Nanobody mutations against a bacterial transposase

The target is a bacterial transposase, possibly a single domain of it: MSKVFRVTPKRVKKTNGTVLTPEMEVTVTTQQHTTDPFYNGAKEIKEAYMRLYGFDYQKACCSKNDFEFKKLD

The starting binder is a nanobody, numbered sequentially along its chain: EVQLVESGGGLVKPGGSLRLSCAASGFTISKNIMAWFRQAPGKEREFVSKIDEKGETIYADSVKGRFTISRDNAKNSLYLQMNSLRAEDTAVYYCARFKYSGERLETIWGQGTLVTVSS

Predicted complex (target, then binder):
Amino acid sequence: MSKVFRVTPKRVKKTNGTVLTPEMEVTVTTQQHTTDPFYNGAKEIKEAYMRLYGFDYQKACCSKNDFEFKKLD
Amino acid sequence: EVQLVESGGGLVKPGGSLRLSCAASGFTISKNIMAWFRQAPGKEREFVSKIDEKGETIYADSVKGRFTISRDNAKNSLYLQMNSLRAEDTAVYYCARFKYSGERLETIWGQGTLVTVSS
Repeated sequence: MSKVFRVTPKRVKKTNGTVLTPEMEVTVTTQQHTTDPFYNGAKEIKEAYMRLYGFDYQKACCSKNDFEFKKLD
Repeated sequence: EVQLVESGGGLVKPGGSLRLSCAASGFTISKNIMAWFRQAPGKEREFVSKIDEKGETIYADSVKGRFTISRDNAKNSLYLQMNSLRAEDTAVYYCARFKYSGERLETIWGQGTLVTVSS
């Protein structure tokens, strides 16, 4: 079943004209049971960053290692 | 004092057009990341469009091809041209400035301007 995660950048990342800062948190709801919110190519995380910050996750070359996450449910 | 003031909202029929303006004071708009967000009743505020210091633009998928962000550096103003408006575009539209300072992101918001798309 779906799970809820808080996803937080570990540090400042500046890549390809994008800027990610530790303050730029997102909360995502997965579409399946998982312990890893980066499943399925981090789809919900990418969408949340665009929705909340206009931040292009793919252009920034982000990966799971750029983030900490905590299950909230 | 940093201030953003939106204007140009109103009532328009589906398929119509509106142009929103945002007058900035207390900072230089061309040296900042500027954005439009919107918030429909009962929903979270969502990204619409962004223009950076180099003039590069990003649009939410829901508005691509219909909305155009621009700025006029001489007037220190940000614009959003909205064409082919739909009922789903009804929202309060906010002008915003993003400022990155060290590990912080600071956002300054305008007061908003209401756009209603209705028959």

All structures and binding outcomes here are computed predictions, not laboratory measurements.

1. True or false: would I58T, in the binder's CDR2, cost it some binding? False; predicted binding improves. Isoleucine and the smaller, more polar threonine both rest against target M50, so the contacts do not explain the gain. This candidate becomes the reference, the design on which later mutations are made and judged.

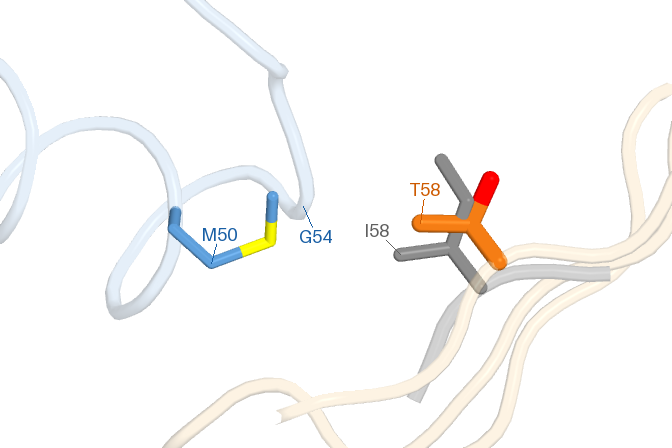
I58T beside target M50 and G54, with the old side chain gray, the new one orange and target residues blue. Throughout, dashed lines are the polar contacts of just the one model drawn; the text goes by what most predictions agree on, which may be fewer bonds.

2. How does binding respond to T58Y with the CDR3 mutations G102P, E103Y and R104N? It is predicted to fall sharply. In the reference, binder T58 meets target M50 and binder E103 lies against target V12 and P22, while the other two positions make glancing contacts. The candidate has no reliable pose to compare. Proline may restrict a loop that needs glycine's flexibility, but no mutation is isolated.

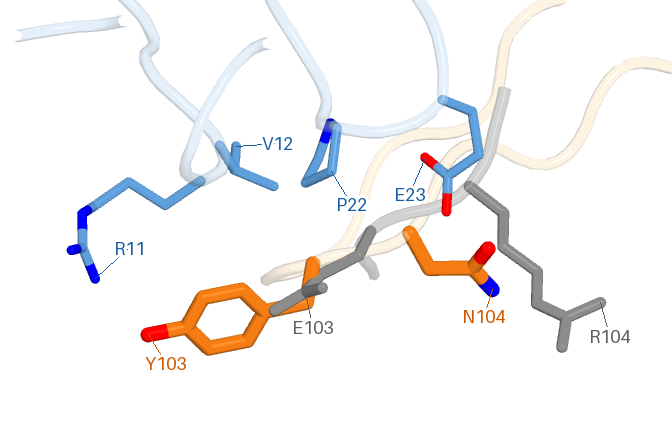
E103Y and R104N with target R11, V12, P22 and E23.

3. Is R104K, in CDR3, deleterious to binding? No; it is predicted to be about neutral. Lysine keeps the positive charge and, like arginine, only grazes target T21 and E23. Binder E46 gains a contact with target R51 to no clear benefit, and the mutation is not kept.

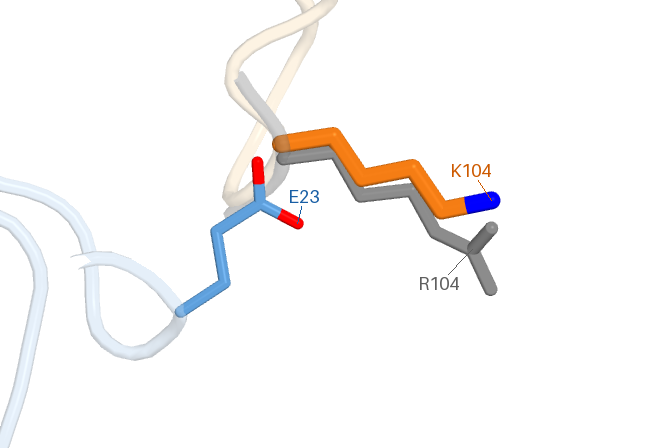
R104K beside target E23.

4. Is it true that K99I, E103R, R104T and E106D, all in CDR3, would cost binding? True, and the predicted loss is large. Of the original binder residues, only E103 packs substantially, against target V12 and P22. The candidate cannot be placed with confidence, so contacts cannot show whether the loop's rearranged charges are responsible.

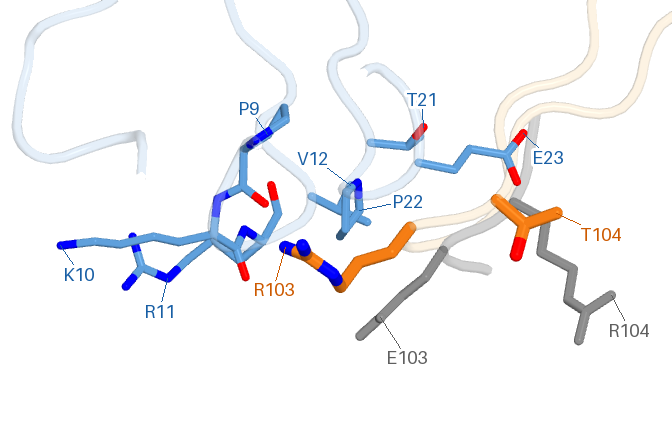
E103R and R104T laid onto the reference pose, near target V12, T21, P22 and E23.

5. What does Y100K alone do to binding? It severely impairs predicted binding. The ring of binder Y100, in CDR3, lies on target V19 and T21, and with lysine no dependable pose emerges. A flexible, charged chain is probably a poor substitute for a broad aromatic face over these small, uncharged side chains.

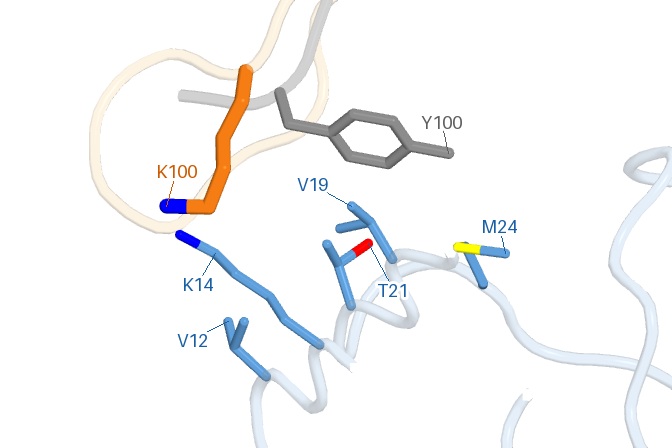
Y100K among target V12, K14, V19, T21 and M24.

6. Is E56R in CDR2, with F98N, Y100K and E103R in CDR3, deleterious? Yes, strongly so in the prediction, which finds no convincing arrangement. In the reference, binder E56 forms a salt bridge with target K59, and binder F98 leans on target Y53. Reversing that charge and removing that ring could both hurt, although Y100K is already very damaging alone.

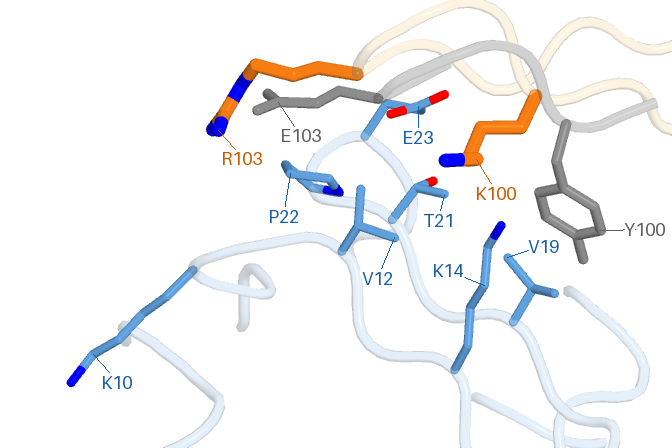
E103R and Y100K with target V12, V19, T21 and P22.

7. True or false: would E103F weaken binding? False; predicted binding is roughly retained. Phenylalanine sits against target V12 and P22 just as glutamate does, suggesting that this patch uses side-chain carbons for packing and does not need a negative charge. The reference keeps glutamate.

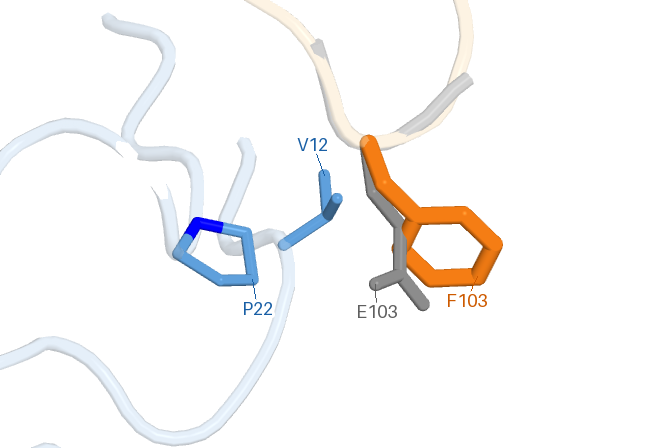
E103F beside target V12 and P22.

8. How would you characterise binding after F98N alone? It is predicted to be impaired. The small, polar asparagine gives up phenylalanine's contact with target Y53. Binder framework residue F37 also parts from target L52 and Y53, and binder L105 from target M24, so the ring appears to support the packing around it.

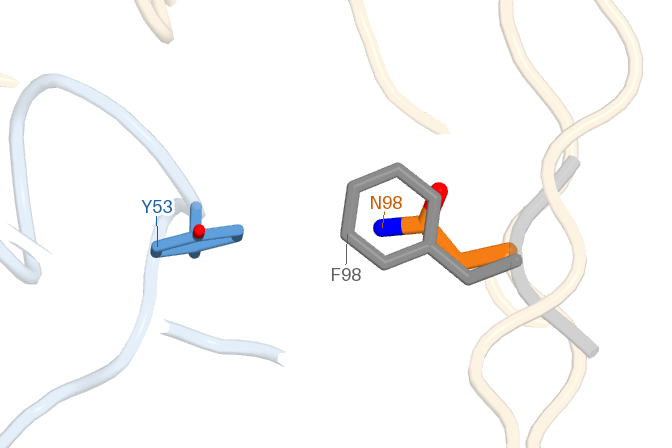
F98N beside target Y53.

9. Do E56Y, Y100K, R104K and L105I together harm binding? Yes, predicted binding is far worse, and the pose is uncertain. The mutations remove the acid paired with target K59 and reshape the CDR3 leucine that fits against target E23, M24 and Y53. Y100K could account for the loss by itself, so little can be concluded about the others.

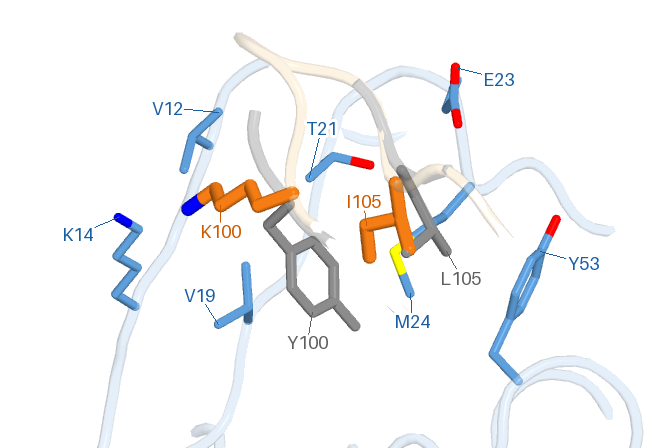
L105I and Y100K laid onto the reference pose, near target V19, T21, M24 and Y53.

10. Is it true that T28P in CDR1, with T58I, F98S and E106T, would cost binding? True, predicted binding drops. Binder position 28 stays off the interface and 106 still brushes target E23, but I58 and S98 lack their predecessors' contacts with target M50 and Y53. Binder F37, F47 and E103 lose packing on target L52, R51 and P22, respectively, although binder Y100 gains target V12 and K14. The resemblance to F98N makes the missing ring a plausible contributor.

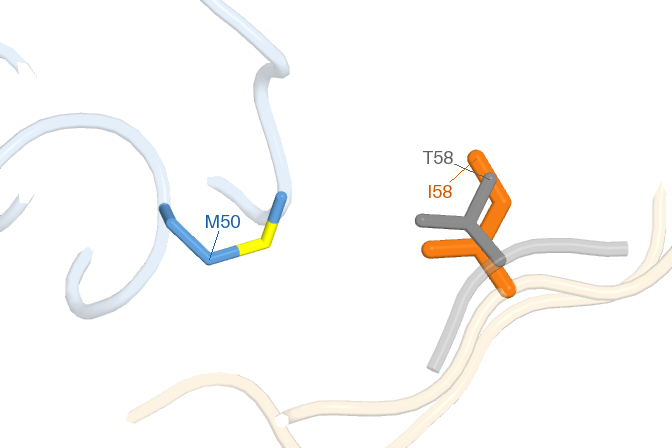
T58I beside target M50.

11. What happens to binding with F98Y, E103R, R104S and T107I, all in CDR3? It is predicted to improve, and all four enter the new reference. Where binder F98 packs against target Y53, tyrosine, with its added hydroxyl, hydrogen-bonds to that residue's backbone. Binder R103 maintains the contacts with target V12 and P22, binder S104 settles more closely against target E23, and position 107 remains unengaged. Binder L105 loses its backbone hydrogen bond to target E23. The tyrosine's new bond is an attractive explanation, but the gain belongs to the set.

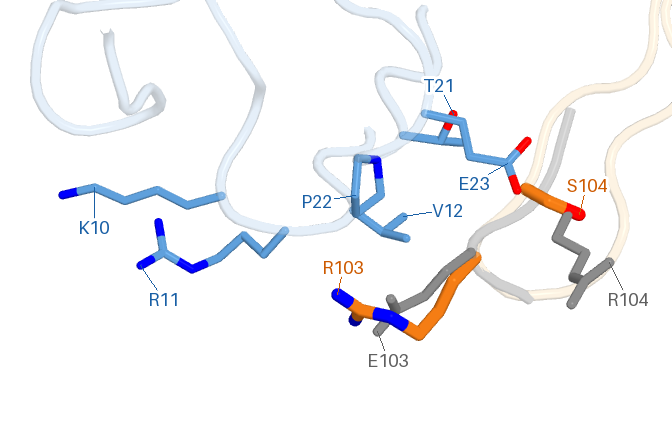
E103R and R104S with target V12, T21, P22 and E23.

12. Is the combination E56Q, Y98W, S104K and L105R deleterious? Yes, by a wide predicted margin. Neutral glutamine loses the salt bridge to target K59, and tryptophan touches target Y53 without the hydrogen bond. Binder F37 and F47 also lose packing on target L52 and R51. Lysine still meets target E23, while binder R105 trades target M24 for Y53 and gains a salt bridge and backbone hydrogen bond to target E23. These new bonds apparently cannot offset the losses.

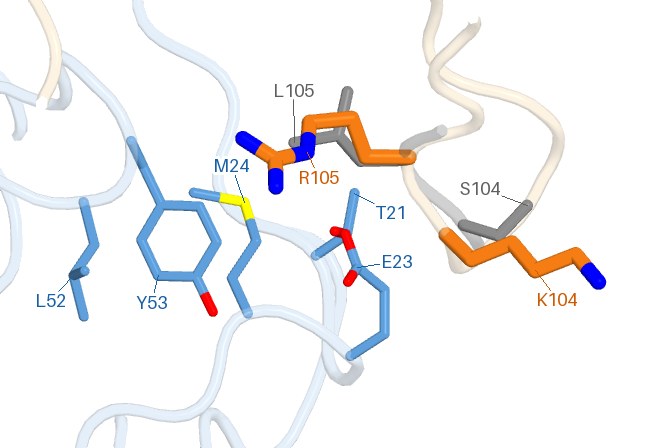
L105R and S104K with target E23, M24, L52 and Y53.

13. True or false: would E56Y, G102L, S104K and L105H reduce binding? True, the computed loss is large. The salt bridge to target K59 disappears, leucine lacks glycine's light touch on target V12, and lysine only skims target T21 and E23. Histidine keeps target M24 and adds target T21 and a backbone hydrogen bond to E23. However, binder F37, Y100 and R103 separate from target L52, T21 and P22, respectively, suggesting a broadly disturbed fit.

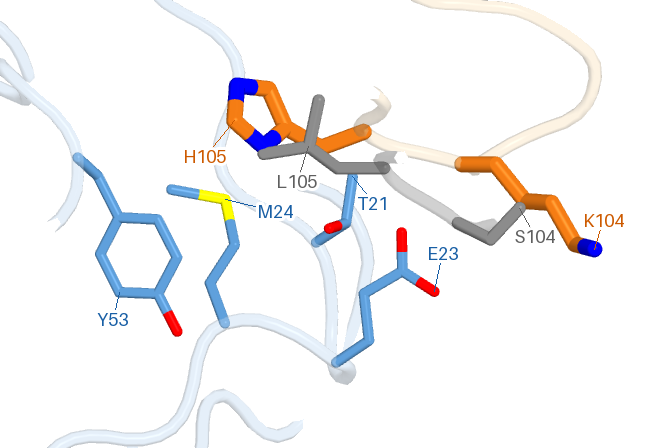
L105H and S104K with target T21, E23, M24 and Y53.

14. How does binding fare with Y98V alone? It is predicted to weaken. Valine has neither tyrosine's reach nor its hydroxyl, and the bond to target Y53 goes. Binder F37 and S104 lose their packing on target L52 and E23, though binder L105 recovers its contact with target Y53 and backbone bond to target E23. Being hydrophobic seems insufficient at this position.

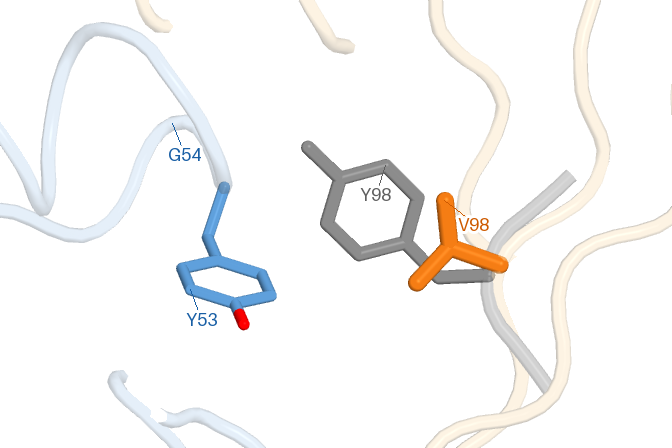
Y98V beside target Y53 and G54.

15. Are Y98G, Y100F, R103I and S104T harmful together? Yes, predicted binding deteriorates greatly, leaving no trustworthy pose. Glycine removes the side chain bonded to target Y53, a likely cost given the other small replacements there. The remaining mutations alter residues facing target V19, T21, V12, P22 and E23, and their share is unknown.

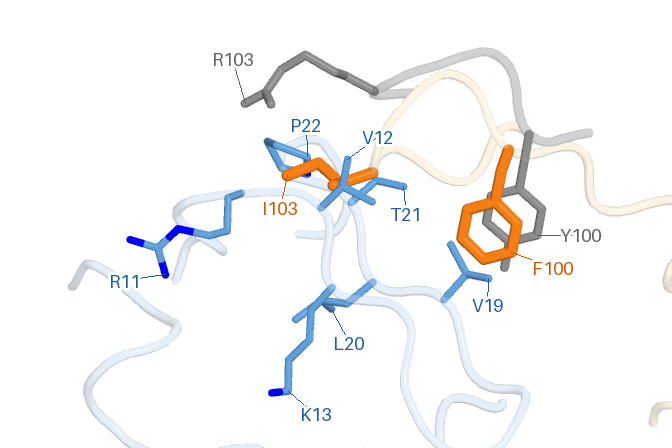
R103I and Y100F laid onto the reference pose, near target V12, V19, T21 and P22.

16. Is it true that K50N in CDR2, with R103F, S104K and I107L, would cost binding? True, predicted binding declines. Asparagine preserves the hydrogen bond to the backbone of target G54, lysine stays against target E23, and leucine just reaches target L52. Phenylalanine keeps target V12 but loses P22, while binder L105 regains target Y53 and its backbone bond to target E23. These mixed changes do not clearly explain the decline.

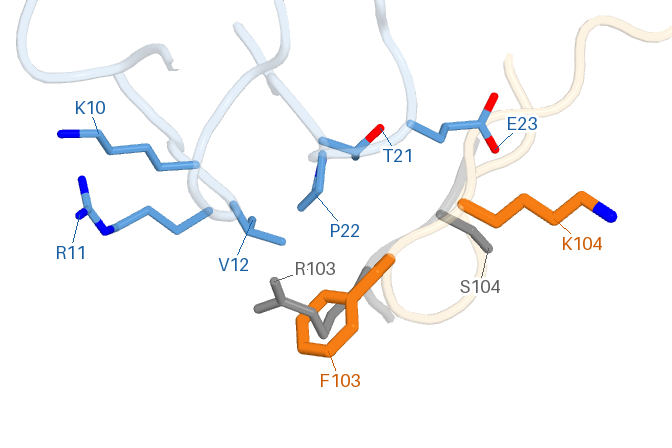
R103F and S104K with target V12, T21, P22 and E23.

The best design is candidate 11, carrying I58T, F98Y, E103R, R104S and T107I. It is predicted to bind far better than the starting nanobody, with moderate confidence in the interface.

Its sequence is: EVQLVESGGGLVKPGGSLRLSCAASGFTISKNIMAWFRQAPGKEREFVSKIDEKGETTYADSVKGRFTISRDNAKNSLYLQMNSLRAEDTAVYYCARYKYSGRSLEIIWGQGTLVTVSS

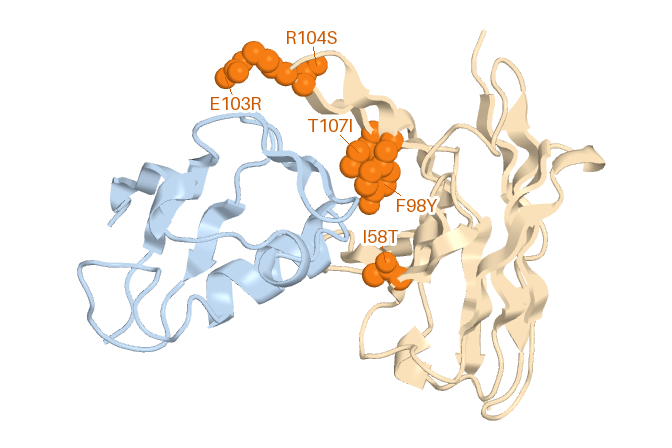
The final complex, with the target pale blue, the binder pale orange and side chains that differ from the start as orange spheres.

What, then, does this target want from a binder? The predictions favor aromatic residues at two CDR3 positions: Y100 over target V19 and T21, and tyrosine or phenylalanine at 98 beside target Y53. Binder position 103 is more permissive, accepting glutamate, phenylalanine or arginine against target V12 and P22. The best design also sets a small serine at 104 against target E23 and a hydrophobic leucine at 105 against target M24.

Outside CDR3, the predictions favor threonine over isoleucine at binder position 58, beside target M50. The binder's framework rings F37 and F47 cover the target stretch from M50 to G54, and binder K50 bonds to that stretch's backbone. Binder E44 and E56 pair with the positive charges of target R51 and K59.

The clearest things to avoid are lysine at binder position 100 and small side chains at 98. Every candidate replacing binder E56 or L105 is also predicted to bind far worse, but always alongside other mutations, so keeping them is a precaution rather than a demonstrated requirement.